How does a small protein grip a site that is part grease, part charge and part bare backbone? This site, on a PD-(D/E)XK endonuclease-like domain-containing protein from Sorangium cellulosum, combines hydrophobic side chains, scattered arginines and a strand edge available for hydrogen bonding.

Target: MPRPDLTVSRGGRVVMVLDTKYRDLAAKEIGDGILYQLSIYGVAFCPAEPAPPVPVVALYPGDASRAEETAVELCAPGRRPIPIYLRPVEWVEASRAVRSAGGRSRAVALAEGWIRAT

Starting 88-residue minibinder: EIFETLEEAIRELERIFEKAASSGDDEEAKLFRMQIVVVRLLLSFFSDSDDNDDIEISFQIRTDDGIKDLVFRLINDDDTIKYEIEIE

The two are predicted to dock like this:
Amino acid sequence: MPRPDLTVSRGGRVVMVLDTKYRDLAAKEIGDGILYQLSIYGVAFCPAEPAPPVPVVALYPGDASRAEETAVELCAPGRRPIPIYLRPVEWVEASRAVRSAGGRSRAVALAEGWIRAT
Amino acid sequence: EIFETLEEAIRELERIFEKAASSGDDEEAKLFRMQIVVVRLLLSFFSDSDDNDDIEISFQIRTDDGIKDLVFRLINDDDTIKYEIEIE
Repeated sequence: MPRPDLTVSRGGRVVMVLDTKYRDLAAKEIGDGILYQLSIYGVAFCPAEPAPPVPVVALYPGDASRAEETAVELCAPGRRPIPIYLRPVEWVEASRAVRSAGGRSRAVALAEGWIRAT
Repeated sequence: EIFETLEEAIRELERIFEKAASSGDDEEAKLFRMQIVVVRLLLSFFSDSDDNDDIEISFQIRTDDGIKDLVFRLINDDDTIKYEIEIE
């Protein structure tokens, strides 16, 4: 069984798979190996209908001023599409949000951007 | 272990992560320090939810006995929220 960095479950059902990368993936240095790994997670955690698809999200350090995510959809005959997202995170801002007494609403907004499924 | 407040649970989680980070090489330490931020952001989001479903966040962590599974649970029971950390 492939082993993602994190899984989140709600009511006993996996609703999201997350993987953290410590390297910048914004450039053309995103290798096919990373997408292959994330695709394996998507297949392994794909639930049967009617459960919603389980998104696979890779978080990497990046410039949040370009908050555009990279989205890849895994498609195969007879299989529902599996969304795969590569999302940049500004770790300094994220760290400040979780440490700051006044940063809770910002922390919630950041996490919502990571875990929002379409 | 079960905690009555999120602050107590976060303090213990951070202790576990710092131990894992200090026992690995520099790159592994960076990874664990990123992971605790991710987990804290996720907990901020889910603890703010008005859904009464239990939430479970699962990941691997380095311990003295090797790589173990850590499960963090947010348990909603009778309008009381409790937090559980289980390793293995």

All structures and outcomes here are computed, with no binding measurements behind them. Each round makes swaps in the parent, the best design so far. Swapped residues always belong to the binder, and the residues they contact to the target. Because swaps come in groups, explanations are inferences.

How do V38F, V39I and E56M compare with the parent? Helical Val38 nestles against target Leu59, Trp91 and Trp114, Val39 grazes Leu6, and Glu56 pairs backbones with Ser9.

Prediction: They probably underperform it. Ile39 and Met56 add packing, but Phe38 keeps only target Trp114, suggesting that its ring fits poorly.

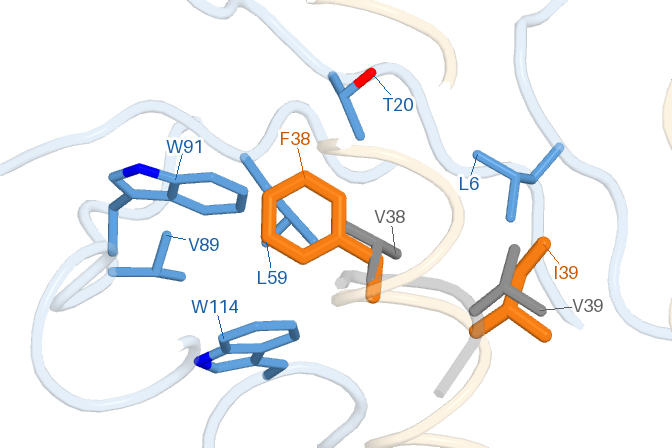
V38F and V39I near target Leu6, Leu59, Trp91 and Trp114, with old side chains gray, new ones orange and target residues blue. Throughout, dashed lines are the polar contacts of just the one model drawn; the text goes by what most predictions agree on, which may be fewer bonds.

If we make L41G, S58V and F59W, do we lose affinity? Helical Leu41 touches target Val98, Ala107 and Trp114. On the binder's first strand, Ser58 pairs with Thr7 and Phe59 rests on Leu6.

Prediction: No, we likely gain it, and this design becomes the parent. The strand contacts persist, Gly41 makes little contact, and binder Arg40 reaches target Arg99. Removing leucine may let the helix settle, or valine may stabilize the strand.

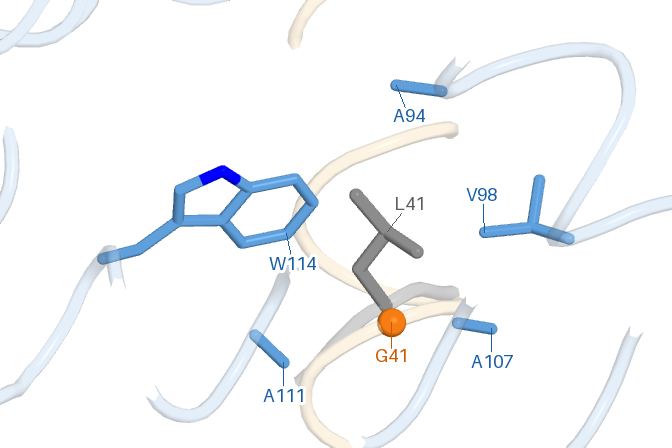
L41G beside target Val98, Ala107 and Trp114.

Are L6E, F45M and D53Y positive, negative or null for affinity? Binder Leu6 brushes target Arg104, helical Phe45 covers Glu112 and Ile115, and loop residue Asp53 touches Arg10.

Prediction: Negative, most likely. Glu6 gains a salt bridge to target Arg104 and Met45 spreads onto Val108 and Ala111, while Tyr53 scarcely reaches Arg10. Flexible methionine may replace a rigid ring poorly.

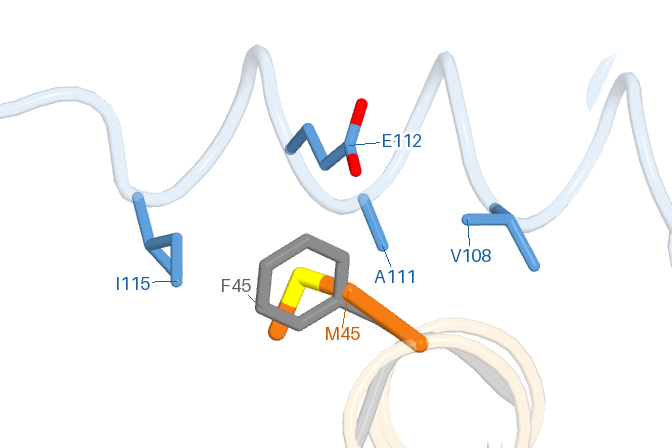
F45M among target Val108, Ala111, Glu112 and Ile115.

How does the binder fare with L6A, F46G and I57H? Its Leu6 skims target Arg104, Phe46 sits on Val8, and Ile57 lightly touches Leu6, Thr7 and Val8.

Prediction: It probably falls far below the parent. No reliable pose emerges to interpret, though losing three hydrophobic side chains could undermine the binder's own fold.

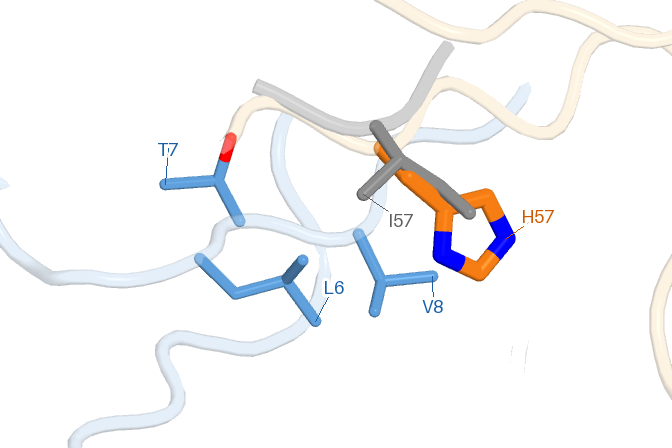
I57H by target Leu6, Thr7 and Val8.

Do M34L, V38M and F46W cost affinity? On the binder's second helix, Met34 touches target Tyr22, Pro61 and Trp91, Val38 meets Leu6, Leu59, Trp91 and Trp114, and Phe46 meets Val8.

Prediction: Yes, affinity probably falls. Leu34 keeps only target Trp91, Met38 exchanges Trp91 for Leu18 and Thr20, and Trp46 adds Ile115. The larger side chains may crowd the interface.

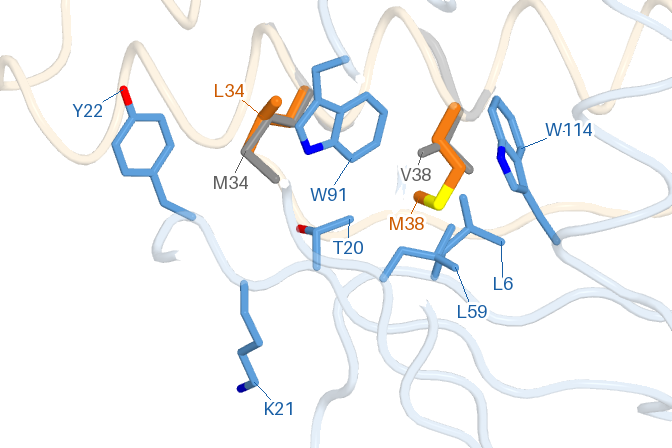
V38M and M34L near target Tyr22, Leu59, Trp91 and Trp114.

How do R40Q, L42R and D51S rate? Arg40 hydrogen-bonds to target Val98's backbone, Leu42 lies loosely near Val8 and Ile115, and Asp51 forms a salt bridge with Arg10.

Prediction: Negative, most likely. The binder shifts, Gln40 moves to target Val108, and Ser51 holds Arg10 by just a hydrogen bond. Arg42 puts charge against greasy Val8 and Ile115, plausibly at a cost.

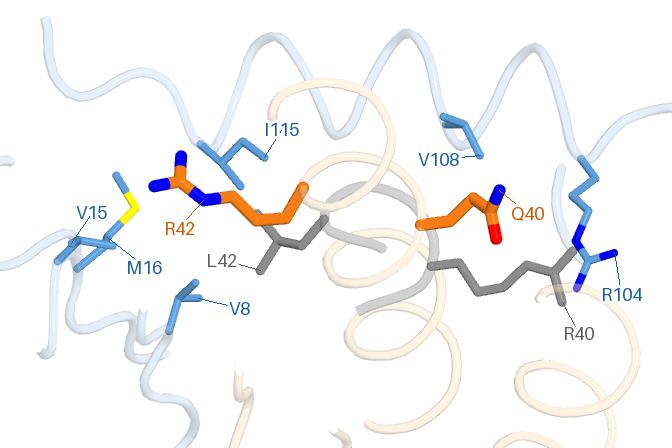
L42R and R40Q near target Val8, Val108 and Ile115, with the old binder overlaid on the new pose.

How do R11D, D53E and Q60R compare with the parent? Binder Arg11 has no steady partner, Asp53 touches target Arg10, and Gln60 rests on Arg3 while pairing backbones with Asp5.

Prediction: They probably outperform it, giving a new parent. Arg60 keeps the pairing, adds a salt bridge to target Asp5 and hydrogen-bonds to Arg3's backbone. Glu53 also reaches Gly11, while Asp11 stays unengaged. The new charge pair is a plausible contributor.

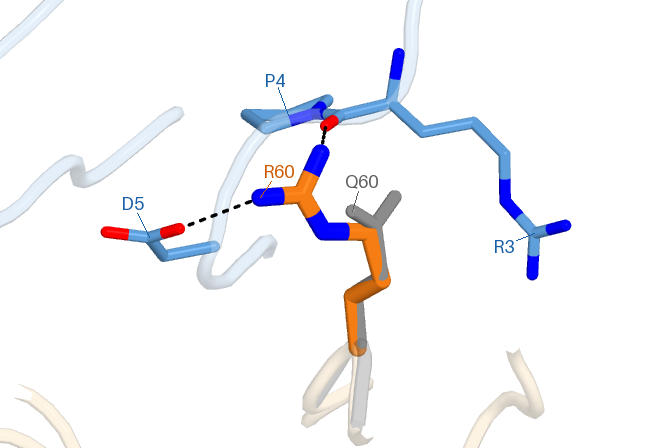
Q60R beside target Arg3, Pro4 and Asp5.

If we make L31M, V37P and D54I, do we lose affinity? Leu31 touches target Lys21 and Tyr22, Val37 fits against Trp91, Ala94, Ser95 and Val98, and Asp54 pairs backbones with Gly11.

Prediction: Yes, probably a great deal. Ile54 keeps its pairing, but Met31 makes little contact and Pro37 retains only target Ala94. Proline, lacking an amide hydrogen, may also distort the helix.

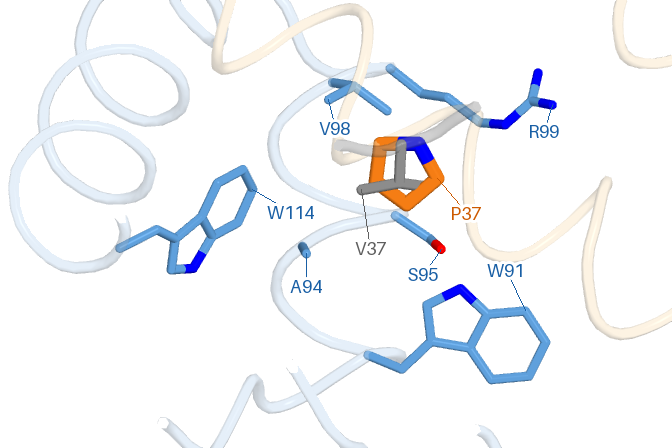
V37P facing target Trp91, Ala94, Ser95 and Val98.

Are E56R, I57M and R60H positive, negative or null? Along the strand, Glu56 pairs with target Ser9, Ile57 grazes Leu6 and Val8, and Arg60 bridges to Asp5.

Prediction: Negative, most likely. Backbone pairing survives and Met57 packs more closely, but His60, shorter and mostly uncharged, loses the salt bridge, which may outweigh that gain.

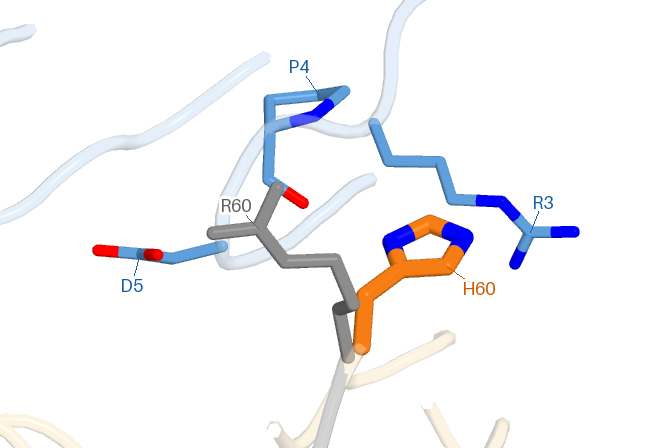
R60H near target Arg3, Pro4 and Asp5.

How do I10L, L31K and M34V affect the binder? Ile10 has no steady partner, Leu31 touches target Lys21 and Tyr22, and Met34 meets Tyr22 and Trp91.

Prediction: It probably matches the parent, which stays. Leu10 remains unengaged, Lys31 keeps target Tyr22, and Val34 keeps both rings, apparently preserving enough packing.

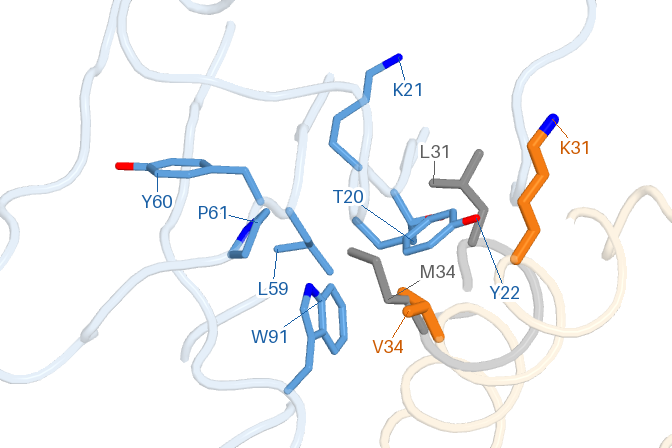
M34V and L31K around target Lys21, Tyr22 and Trp91.

Do L31Q, D48H and I55L cost affinity? Leu31 lies on target Lys21 and Tyr22, Asp48 bridges to Arg104 and touches Val108, and Ile55 leans on Arg10.

Prediction: Yes, affinity likely drops. Gln31 trades its packing for hydrogen bonds to target Asp5 and Thr20, His48 loses the bridge, and Leu55 keeps Arg10. The new hydrogen bonds may not repay the cost of shedding water.

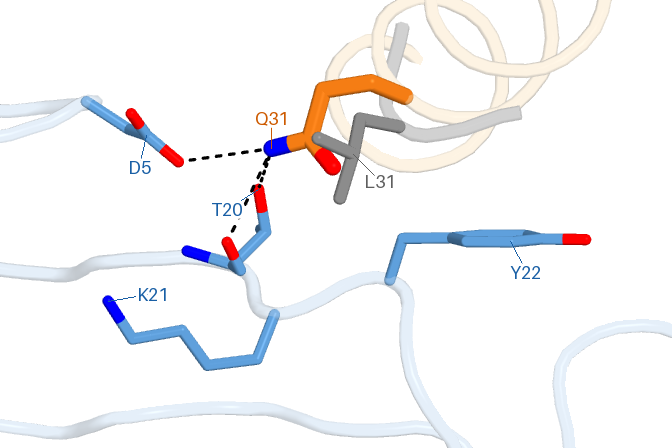
L31Q among target Asp5, Thr20, Lys21 and Tyr22.

How do L31T, F45Q and I55M rate? Leu31 meets target Lys21 and Tyr22, Phe45 covers Ala111, Glu112 and Ile115, and Ile55 touches Arg10.

Prediction: Strongly negative, most likely. Met55 adds target Val8, but Thr31 and Gln45 hardly reach the target. Hydrophobic packing disappears near both ends of the helix, a likely cause.

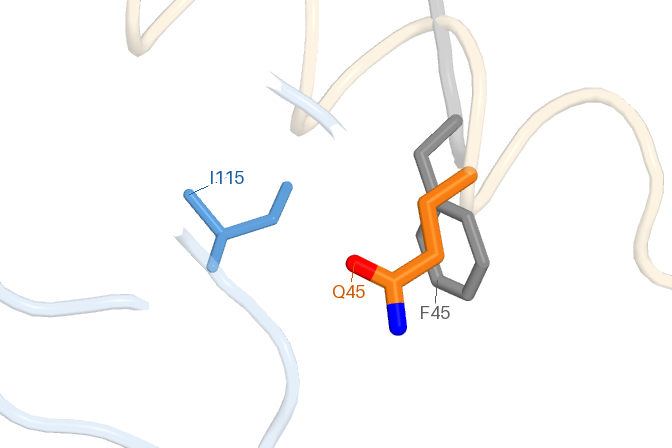
F45Q near target Ile115, with the old binder overlaid on the new pose.

How do E7D, V37H and D48N compare with the parent? Glu7 skims target Arg104, Asp48 bridges to it, and Val37 sits against Trp91, Ala94, Ser95 and Val98.

Prediction: They probably underperform it. Asp7 takes over the bridge that Asn48 loses, while His37 leaves valine's partners for target Trp114. A polar ring seems ill suited to that niche.

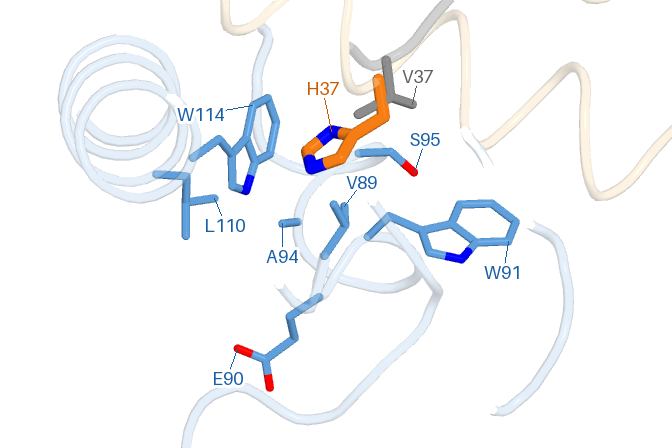
V37H near target Trp91, Ala94, Ser95 and Trp114.

If we make E7A, M34D and E56R, do we lose affinity? Glu7 brushes target Arg104, Met34 touches Tyr22 and Trp91, and Glu56 pairs with Ser9.

Prediction: No, affinity is probably kept, and the parent stays. Ala7 has no steady partner, Asp34 retains target Trp91, and Arg56 still pairs with Ser9. Backbone bonding at 56 would explain why reversing its charge is tolerated.

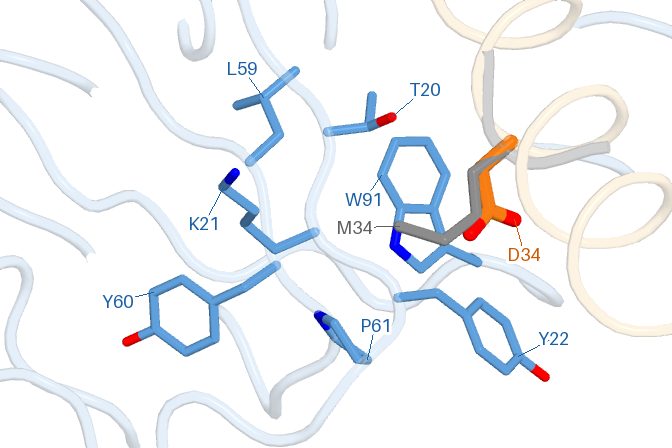
M34D beside target Tyr22 and Trp91.

Are V37T, V38K and W59Y positive, negative or null? Both valines touch target Trp91, with Val37 also on Val98 and Val38 on Leu59 and Trp114. Binder Trp59 rests on Leu6.

Prediction: Very negative, most likely. Tyr59 keeps target Leu6, but the binder shifts, Thr37 moves to Ala107, Ala111 and Trp114, and Lys38 hydrogen-bonds to Thr20. Polar groups probably unsettle this hydrophobic center.

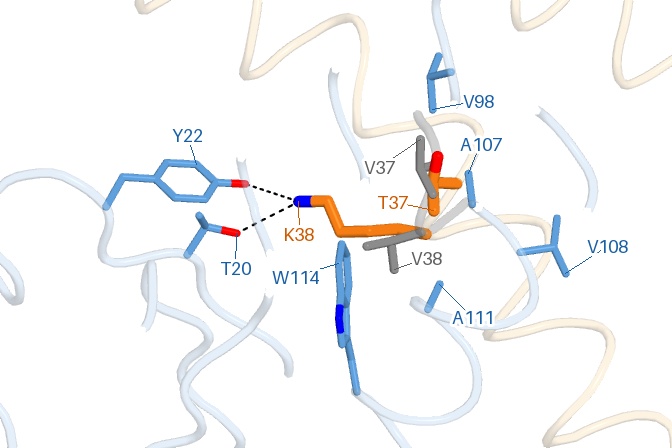
V37T and V38K near target Thr20, Ala107, Ala111 and Trp114, with the old binder overlaid on the new pose.

How does the binder fare with M34L, V38I and R40M? Met34 touches target Tyr22 and Trp91, Val38 meets Leu6, Leu59, Trp91 and Trp114, and Arg40 bonds to Val98's backbone near like-charged Arg99.

Prediction: It probably matches the parent, which is retained. Leu34 touches target Thr20, Val89 and Trp91, and Ile38 keeps Leu59 and Trp114. Met40 preserves packing on Val98 and Arg99, perhaps offsetting its lost hydrogen bond by removing repulsion.

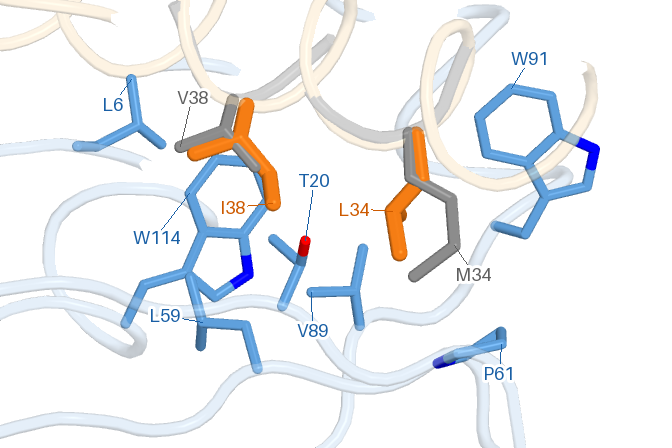
M34L and V38I among target Leu59, Val89, Trp91 and Trp114.

Do R40Q, I55L and R60Q cost affinity? Arg40 contacts target Val98 and Arg99, Ile55 leans on Arg10, and Arg60 bridges to Asp5.

Prediction: Yes, affinity probably falls. Gln40 only packs on target Val98, Leu55 keeps Arg10, and Gln60 hydrogen-bonds to Arg3 but loses the bridge. This again suggests that positive charge at 60 helps.

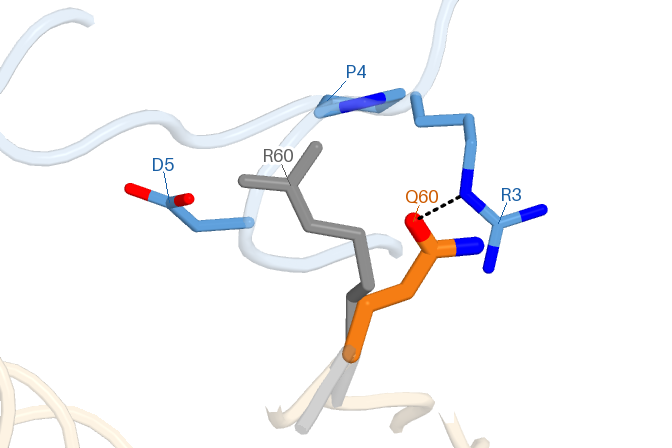
R60Q by target Arg3, Pro4 and Asp5.

The best design comes from round seven and carries R11D, L41G, D53E, S58V, F59W and Q60R. It is predicted to bind far better than the start, with a confidently modelled interface.

Final sequence: EIFETLEEAIDELERIFEKAASSGDDEEAKLFRMQIVVVRGLLSFFSDSDDNEDIEIVWRIRTDDGIKDLVFRLINDDDTIKYEIEIE

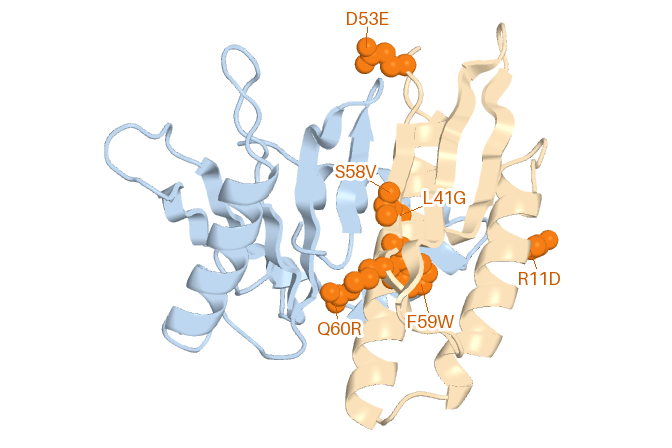
The final complex, with the target pale blue, the binder pale orange and changed side chains as orange spheres.

What does this target want? The predictions favor a helix with compact hydrophobic residues at binder positions 37 and 38, facing target Trp91, Val98 and Trp114, and phenylalanines at 45 and 46 over Ile115 and Val8. Alongside it, they favor a strand paired with target Asp5, Thr7 and Ser9, with binder Arg60 reaching Asp5 and acidic loop residues near Arg10. Binder positions 34 and 56 appear forgiving, Gly41 is accommodated, and the salt bridge to target Arg104 seems dispensable. Although no swap is tested alone, the predictions argue against proline, rings or charge at 37 and 38, and against stripping hydrophobic side chains from 45 and 46.